# An antibody Fv against an HU family protein from Luteococcus

The starting design was an antibody Fv that could not be placed with any confidence on its target, an HU family DNA-binding protein from Luteococcus. All structures and outcomes described here came from computation, and none was measured experimentally.

Target sequence: MTHCELVADIAQHTGQSAAEVGRILACLADRVAAHLKEGTKVQVNGLFVAEAAPREERPGRNPRTGEPITIPAHRAVRITASSTLRRAVRA

Starting design: VH: QVQLRESGPGLVKPSQTLSLTCTVSGDSVSNIKYNWNWIRQRPGRGLEWIGYISAPGKTYYNPSLRSRIAISLETAKNQLSLRLSSVSAADTAIYYCARNIYPVVKDTIIEALDFWGQGTLVTVSS VL: DIQMTQSPSSLSASVGDRVTITCRASHNVDNYLNWYQQKPGKAPKLLIYAASSLQSGVPSRFSGSGSRTDFTLTISSLQPEDFAAYYCQQAYSNHSTFGQGTRLEIK

Residues are numbered sequentially along each chain, with no antibody numbering scheme. Each variant was built on the best design so far, the incumbent, and compared with it.

## CDR-H2 and the target backbone

Changing VH Pro56 to Asn left computed binding about level. The new amide formed a hydrogen bond to the backbone of target His13, but this brought no evident benefit, and proline stayed.

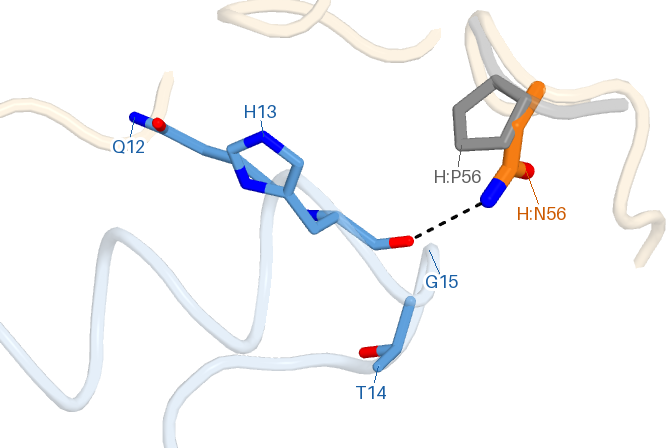
VH Pro56 to Asn near target Gln12, His13, Thr14 and Gly15, with the old side chain gray, the new one orange and the target blue. Dashes in these pictures mark polar contacts in a single prediction; some don't hold up in repeat predictions, and the text doesn't count them.

With VH Lys58 to Thr, predicted affinity increased. The Fv now had a defined pose, in which Thr58 hydrogen-bonded to the backbone of target Thr14 and lay against Gly15. A short hydroxyl side chain plausibly suited this exposed main chain at the end of a helix. This variant became the incumbent.

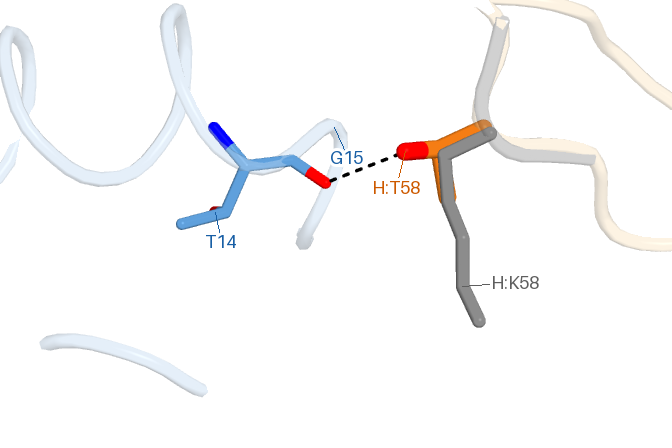
VH Lys58 to Thr beside target Thr14 and Gly15.

## The loops around target Gln12 to Ala19

Pairing VH Tyr60 to Leu with VL Tyr92 to Arg scored below the incumbent. Tyr60 had rested on target Gln16 and hydrogen-bonded to it, while Tyr92 had covered Ala19 and bonded to Ser17 through its own backbone. The pose became uncertain, and neither substitution could be blamed alone.

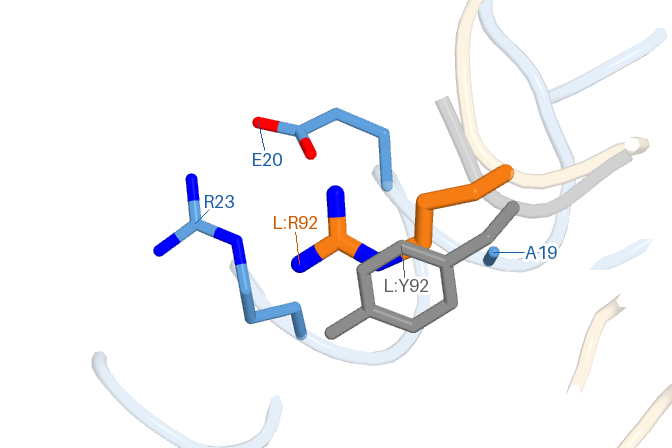
VL Tyr92 to Arg near target Ala19, Glu20 and Arg23.

Computed binding went down sharply when VH Tyr102 to Met was combined with VH Glu111 to Ser. In CDR-H3, Tyr102 had packed against target Ala11 and Gln12 and bonded to the Gln16 backbone. Glu111 had touched Ser17 and bonded to the Ala18 backbone. Methionine lacks the hydroxyl and serine the reach, which may explain why no reliable pose remained.

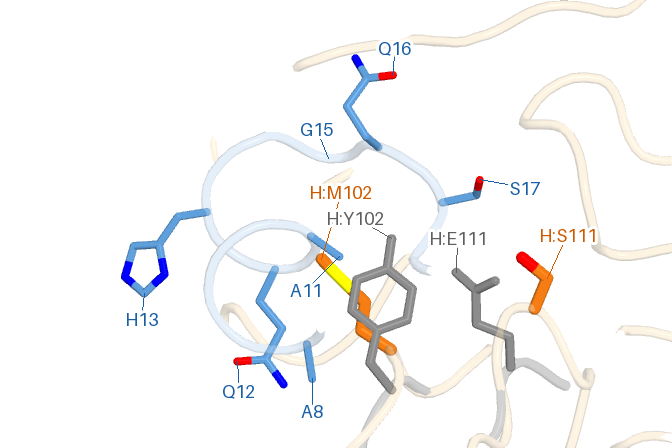
VH Tyr102 to Met and Glu111 to Ser, overlaid on the earlier pose, with target Ala11, Gln12, Gln16 and Ser17.

A variant carrying VH Ile32 to Tyr, Pro56 to Arg and Asp107 to Ala was predicted to be damaging. Ile32 had sat against target Gln12 and His13, Pro56 had only grazed Gln12 through Gly15, and Asp107 had brushed Cys4. Larger side chains at 32 and 56 might have crowded one another, but without a dependable pose that was conjecture.

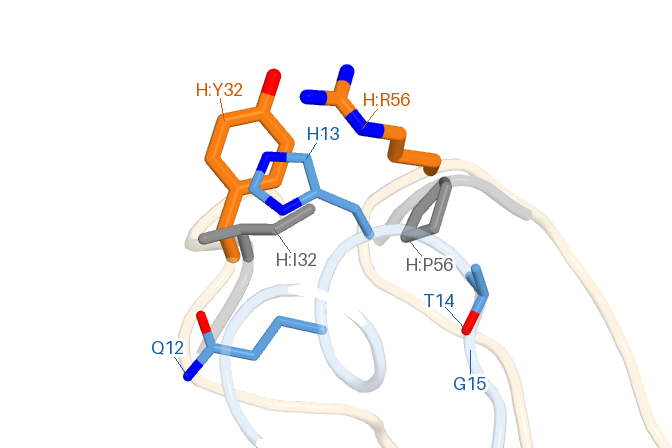
VH Pro56 to Arg and Ile32 to Tyr, overlaid on the earlier pose, near target Gln12 through Gly15.

VH Ile32 to Phe, VH Glu111 to His and VL Asn94 to Thr together scored far below the incumbent. The Fv lost its defined placement, and with it the packing of Ile32 and the backbone bond made by Glu111. Also gone were the hydrogen bonds from Asn94 to target Gln16 and the Ser17 backbone. Any of these losses could have mattered.

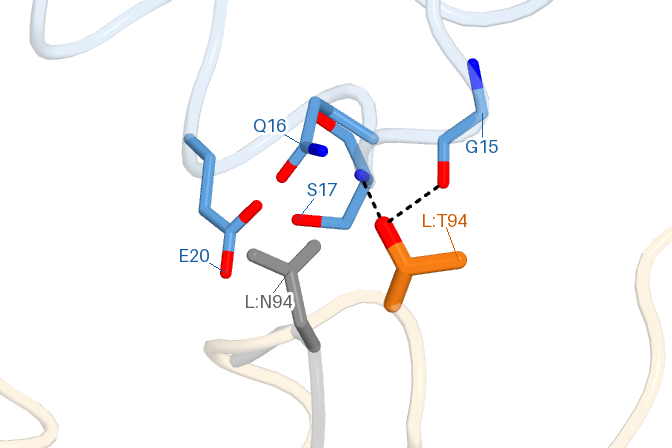
VL Asn94 to Thr beside target Gln16, Ser17 and Glu20.

On its own, VH Tyr102 to Leu decreased predicted affinity. Leucine kept a hydrophobic side chain but gave no clear pose. This suggested that the flat ring against target Ala11 and Gln12, the hydroxyl reaching the Gln16 backbone, or both, had been useful.

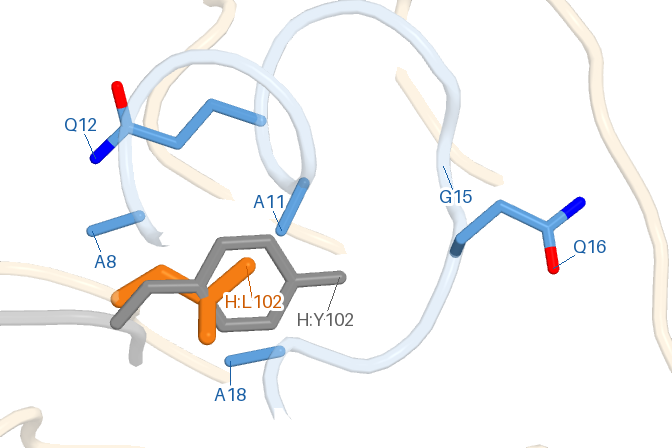
VH Tyr102 to Leu among target Ala8, Ala11, Gln12 and Gln16.

The combination of VH Ile32 to Thr, Tyr102 to Phe and Asp107 to Trp was predicted to be severely damaging, and the placement was again unresolved. Phenylalanine kept the ring but could not bond to target Gln16. With a smaller residue by His13 and a bulky one by Cys4 arriving too, this did not isolate the hydroxyl's role.

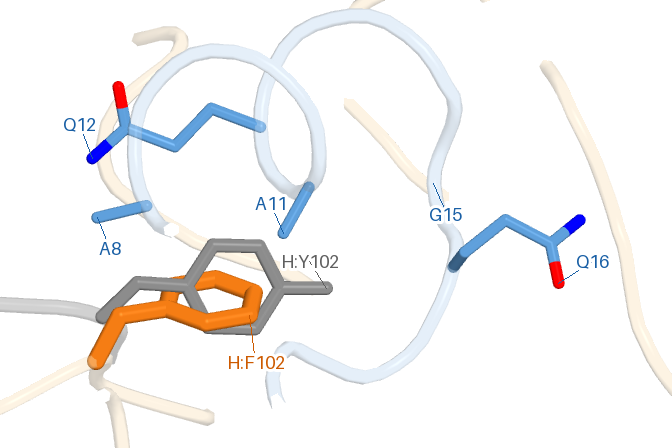
VH Tyr102 to Phe, overlaid on the earlier pose, near target Ala11, Gln12 and Gln16.

VL Asn94 to His alone sent computed binding steeply down and left no trustworthy pose. The compact amide had engaged target Gln16 and the Ser17 backbone in the loop between helices. Histidine can also hydrogen-bond, so the likely requirement was asparagine's particular size and geometry.

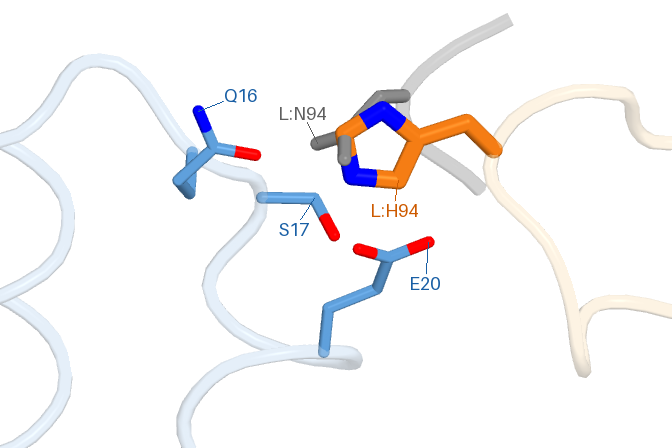
VL Asn94 to His beside target Gln16, Ser17 and Glu20.

## The helix faces at His13, Cys4 and Arg23

VH Ile32 to Arg, VH Thr58 back to Lys and VL Tyr92 to Gly jointly increased predicted affinity. Arg32 packed on target His13 and added a hydrogen bond that isoleucine could not make. Lys58 traded threonine's backbone bond for packing along His13 and Thr14. Gly92 gave up Ala19, and its backbone bonded to Arg23 instead of Ser17.

Elsewhere, VH Tyr34 gained a bond to target Gln12, and VH Tyr52 engaged Gly15 and the Gln16 backbone. VH Tyr60 let go of Gln16, and VH Tyr102 of Ala11. The Fv appeared to have resettled, so no single substitution earned the credit. All three were carried forward.

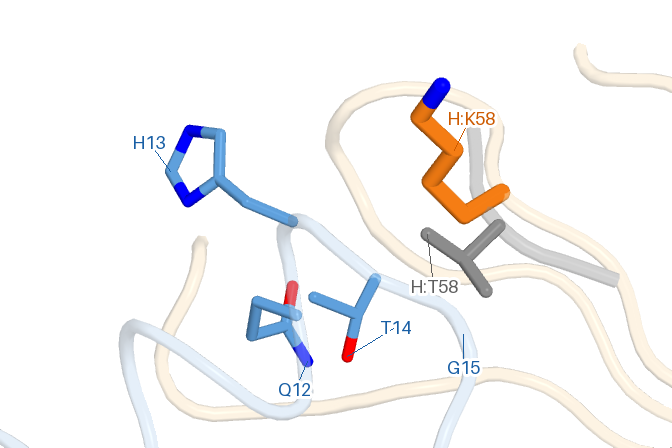
VH Thr58 to Lys near target Gln12 through Gly15, with the old binder overlaid on the new pose.

Computed binding went up with VH Pro56 to Val plus VH Ile109 to Leu, and both were retained. Val56 touched target His13, where proline had touched Gln12 as well. Leu109 covered the same largely nonpolar patch as isoleucine: Cys4, Val7, Ala8 and Ala18. The backbone of VH Arg32 gained a bond to Gln12, while VH Tyr102 lost its contacts with Ala8 and Gln12. These exchanges did not clearly explain the gain.

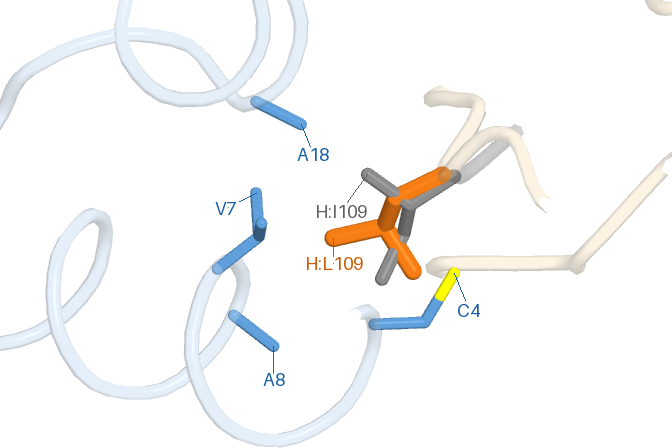
VH Ile109 to Leu against target Cys4, Val7, Ala8 and Ala18.

VH Ser54 to Thr was predicted to be tolerated, with no real gain. Either hydroxyl residue packed on target Gln12 and bonded to its backbone. VH Tyr102 recovered a bond to Gln12 as VH Arg32 lost one, and serine was kept.

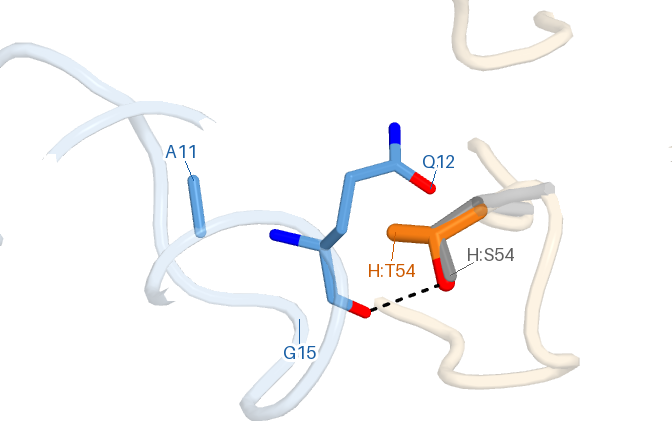
VH Ser54 to Thr near target Ala11, Gln12 and Gly15.

## CDR-L3 and the target's Ser17 and Arg23

Predicted affinity decreased markedly with VL Gly92 to Met. The backbone bond switched from target Arg23 to Ser17, and VH Leu109 came away from Cys4. Although tyrosine had fitted here earlier, the present arrangement seemed to accommodate a long side chain poorly.

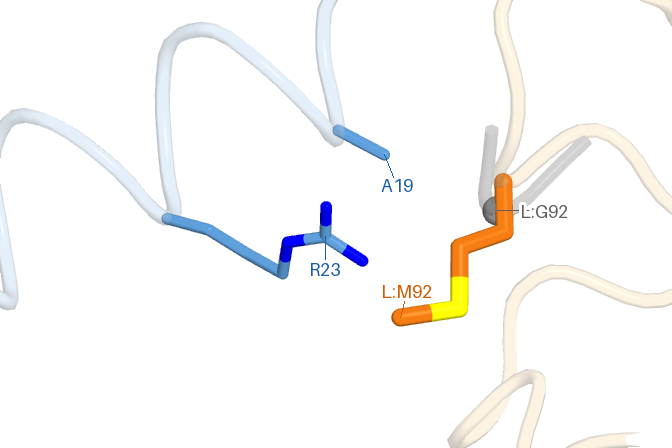
VL Gly92 to Met near target Ala19 and Arg23.

VL Gly92 to Ser scored about level with the incumbent. Serine preserved the backbone bond to target Arg23, added a side-chain bond to it, and reached Ser17 through its backbone. A small residue apparently fitted, but the extra bonds bought nothing, and glycine remained.

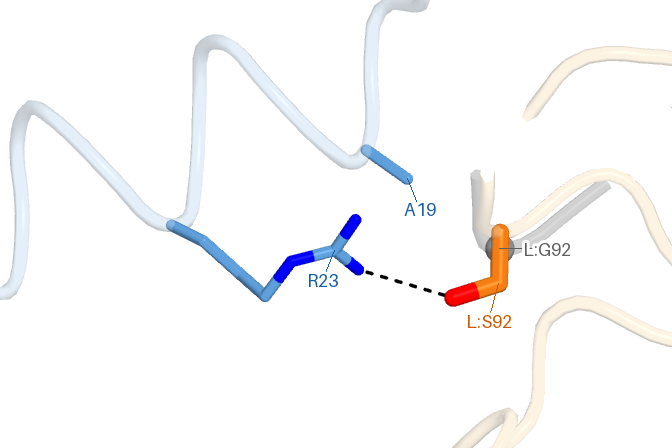
VL Gly92 to Ser near target Ala19 and Arg23.

## The VH aromatics near Gln12 and Gly15

Computed binding hardly moved with VH Tyr34 to Phe. This residue bonded to target Gln12 through its backbone before and after, so its hydroxyl was probably dispensable. VH Tyr102 picked up a bond to Gln12, but the incumbent stood.

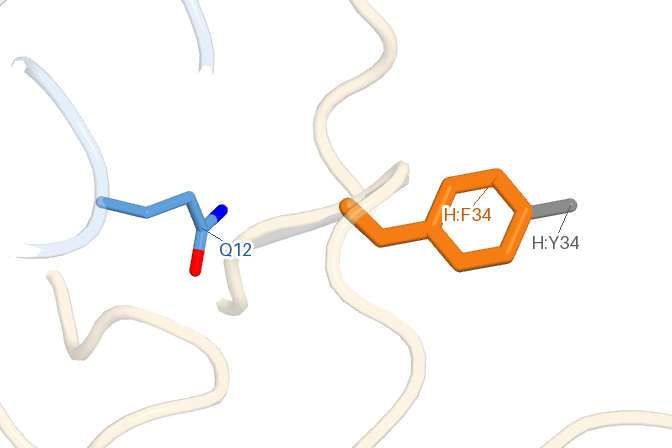
VH Tyr34 to Phe beside target Gln12.

VH Tyr60 to Gln was predicted to be advantageous and was adopted. By now the tyrosine only skimmed target Gly15 and Gln16, whereas glutamine lay against Gly15 and hydrogen-bonded to its backbone. A flexible amide plausibly suited main chain left exposed by glycine. In addition, VH Arg32 bonded to His13, VH Lys58 reached Gly15, and the VL Ser93 backbone bonded to Ser17.

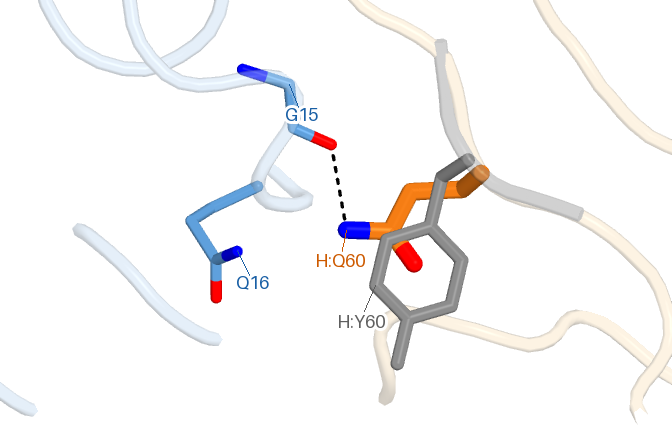
VH Tyr60 to Gln beside target Gly15 and Gln16.

## What the target asks of a binder

That last variant was the best overall and scored far above the start, with a moderately confident predicted interface. It carried VH Arg32, Val56, Gln60 and Leu109 and VL Gly92, with VH Lys58 restored.

Final design: VH: QVQLRESGPGLVKPSQTLSLTCTVSGDSVSNRKYNWNWIRQRPGRGLEWIGYISAVGKTQYNPSLRSRIAISLETAKNQLSLRLSSVSAADTAIYYCARNIYPVVKDTLIEALDFWGQGTLVTVSS VL: DIQMTQSPSSLSASVGDRVTITCRASHNVDNYLNWYQQKPGKAPKLLIYAASSLQSGVPSRFSGSGSRTDFTLTISSLQPEDFAAYYCQQAGSNHSTFGQGTRLEIK

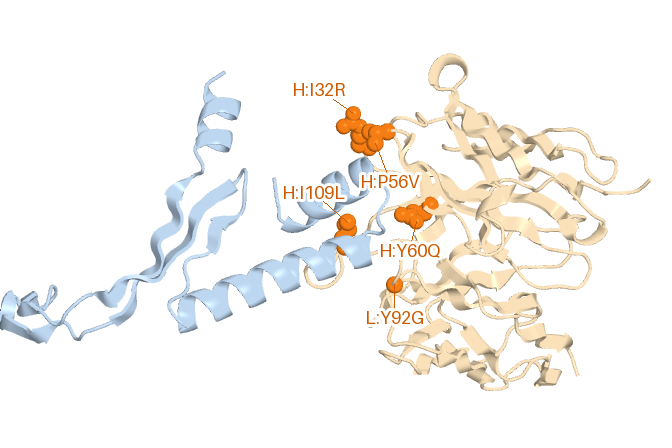
The final complex, with the target pale blue, the binder pale orange and side chains differing from the start as orange spheres.

The predictions favored polar partners for the target's Gln12 to Ser17 stretch, much of it through backbone: a small hydroxyl at VH 54, tyrosine at VH 52, and amides at VH 60 and VL 94. VH Arg32, Val56 and Lys58 surrounded target His13, although the arginine and valine were never tested singly. The nonpolar patch of target Cys4, Val7, Ala8 and Ala18 took an aliphatic residue at VH 109, with VH Tyr102 and Glu111 alongside at Ala18. Near target Arg23, glycine or serine was preferred at VL 92.

The clearest substitutions to avoid, each predicted to be damaging alone, were histidine at VL 94, methionine at VL 92 and leucine at VH 102. An added hydrogen bond did not by itself guarantee better computed binding, and the value of a side chain, as at VH 58, appeared to depend on how the whole Fv sat.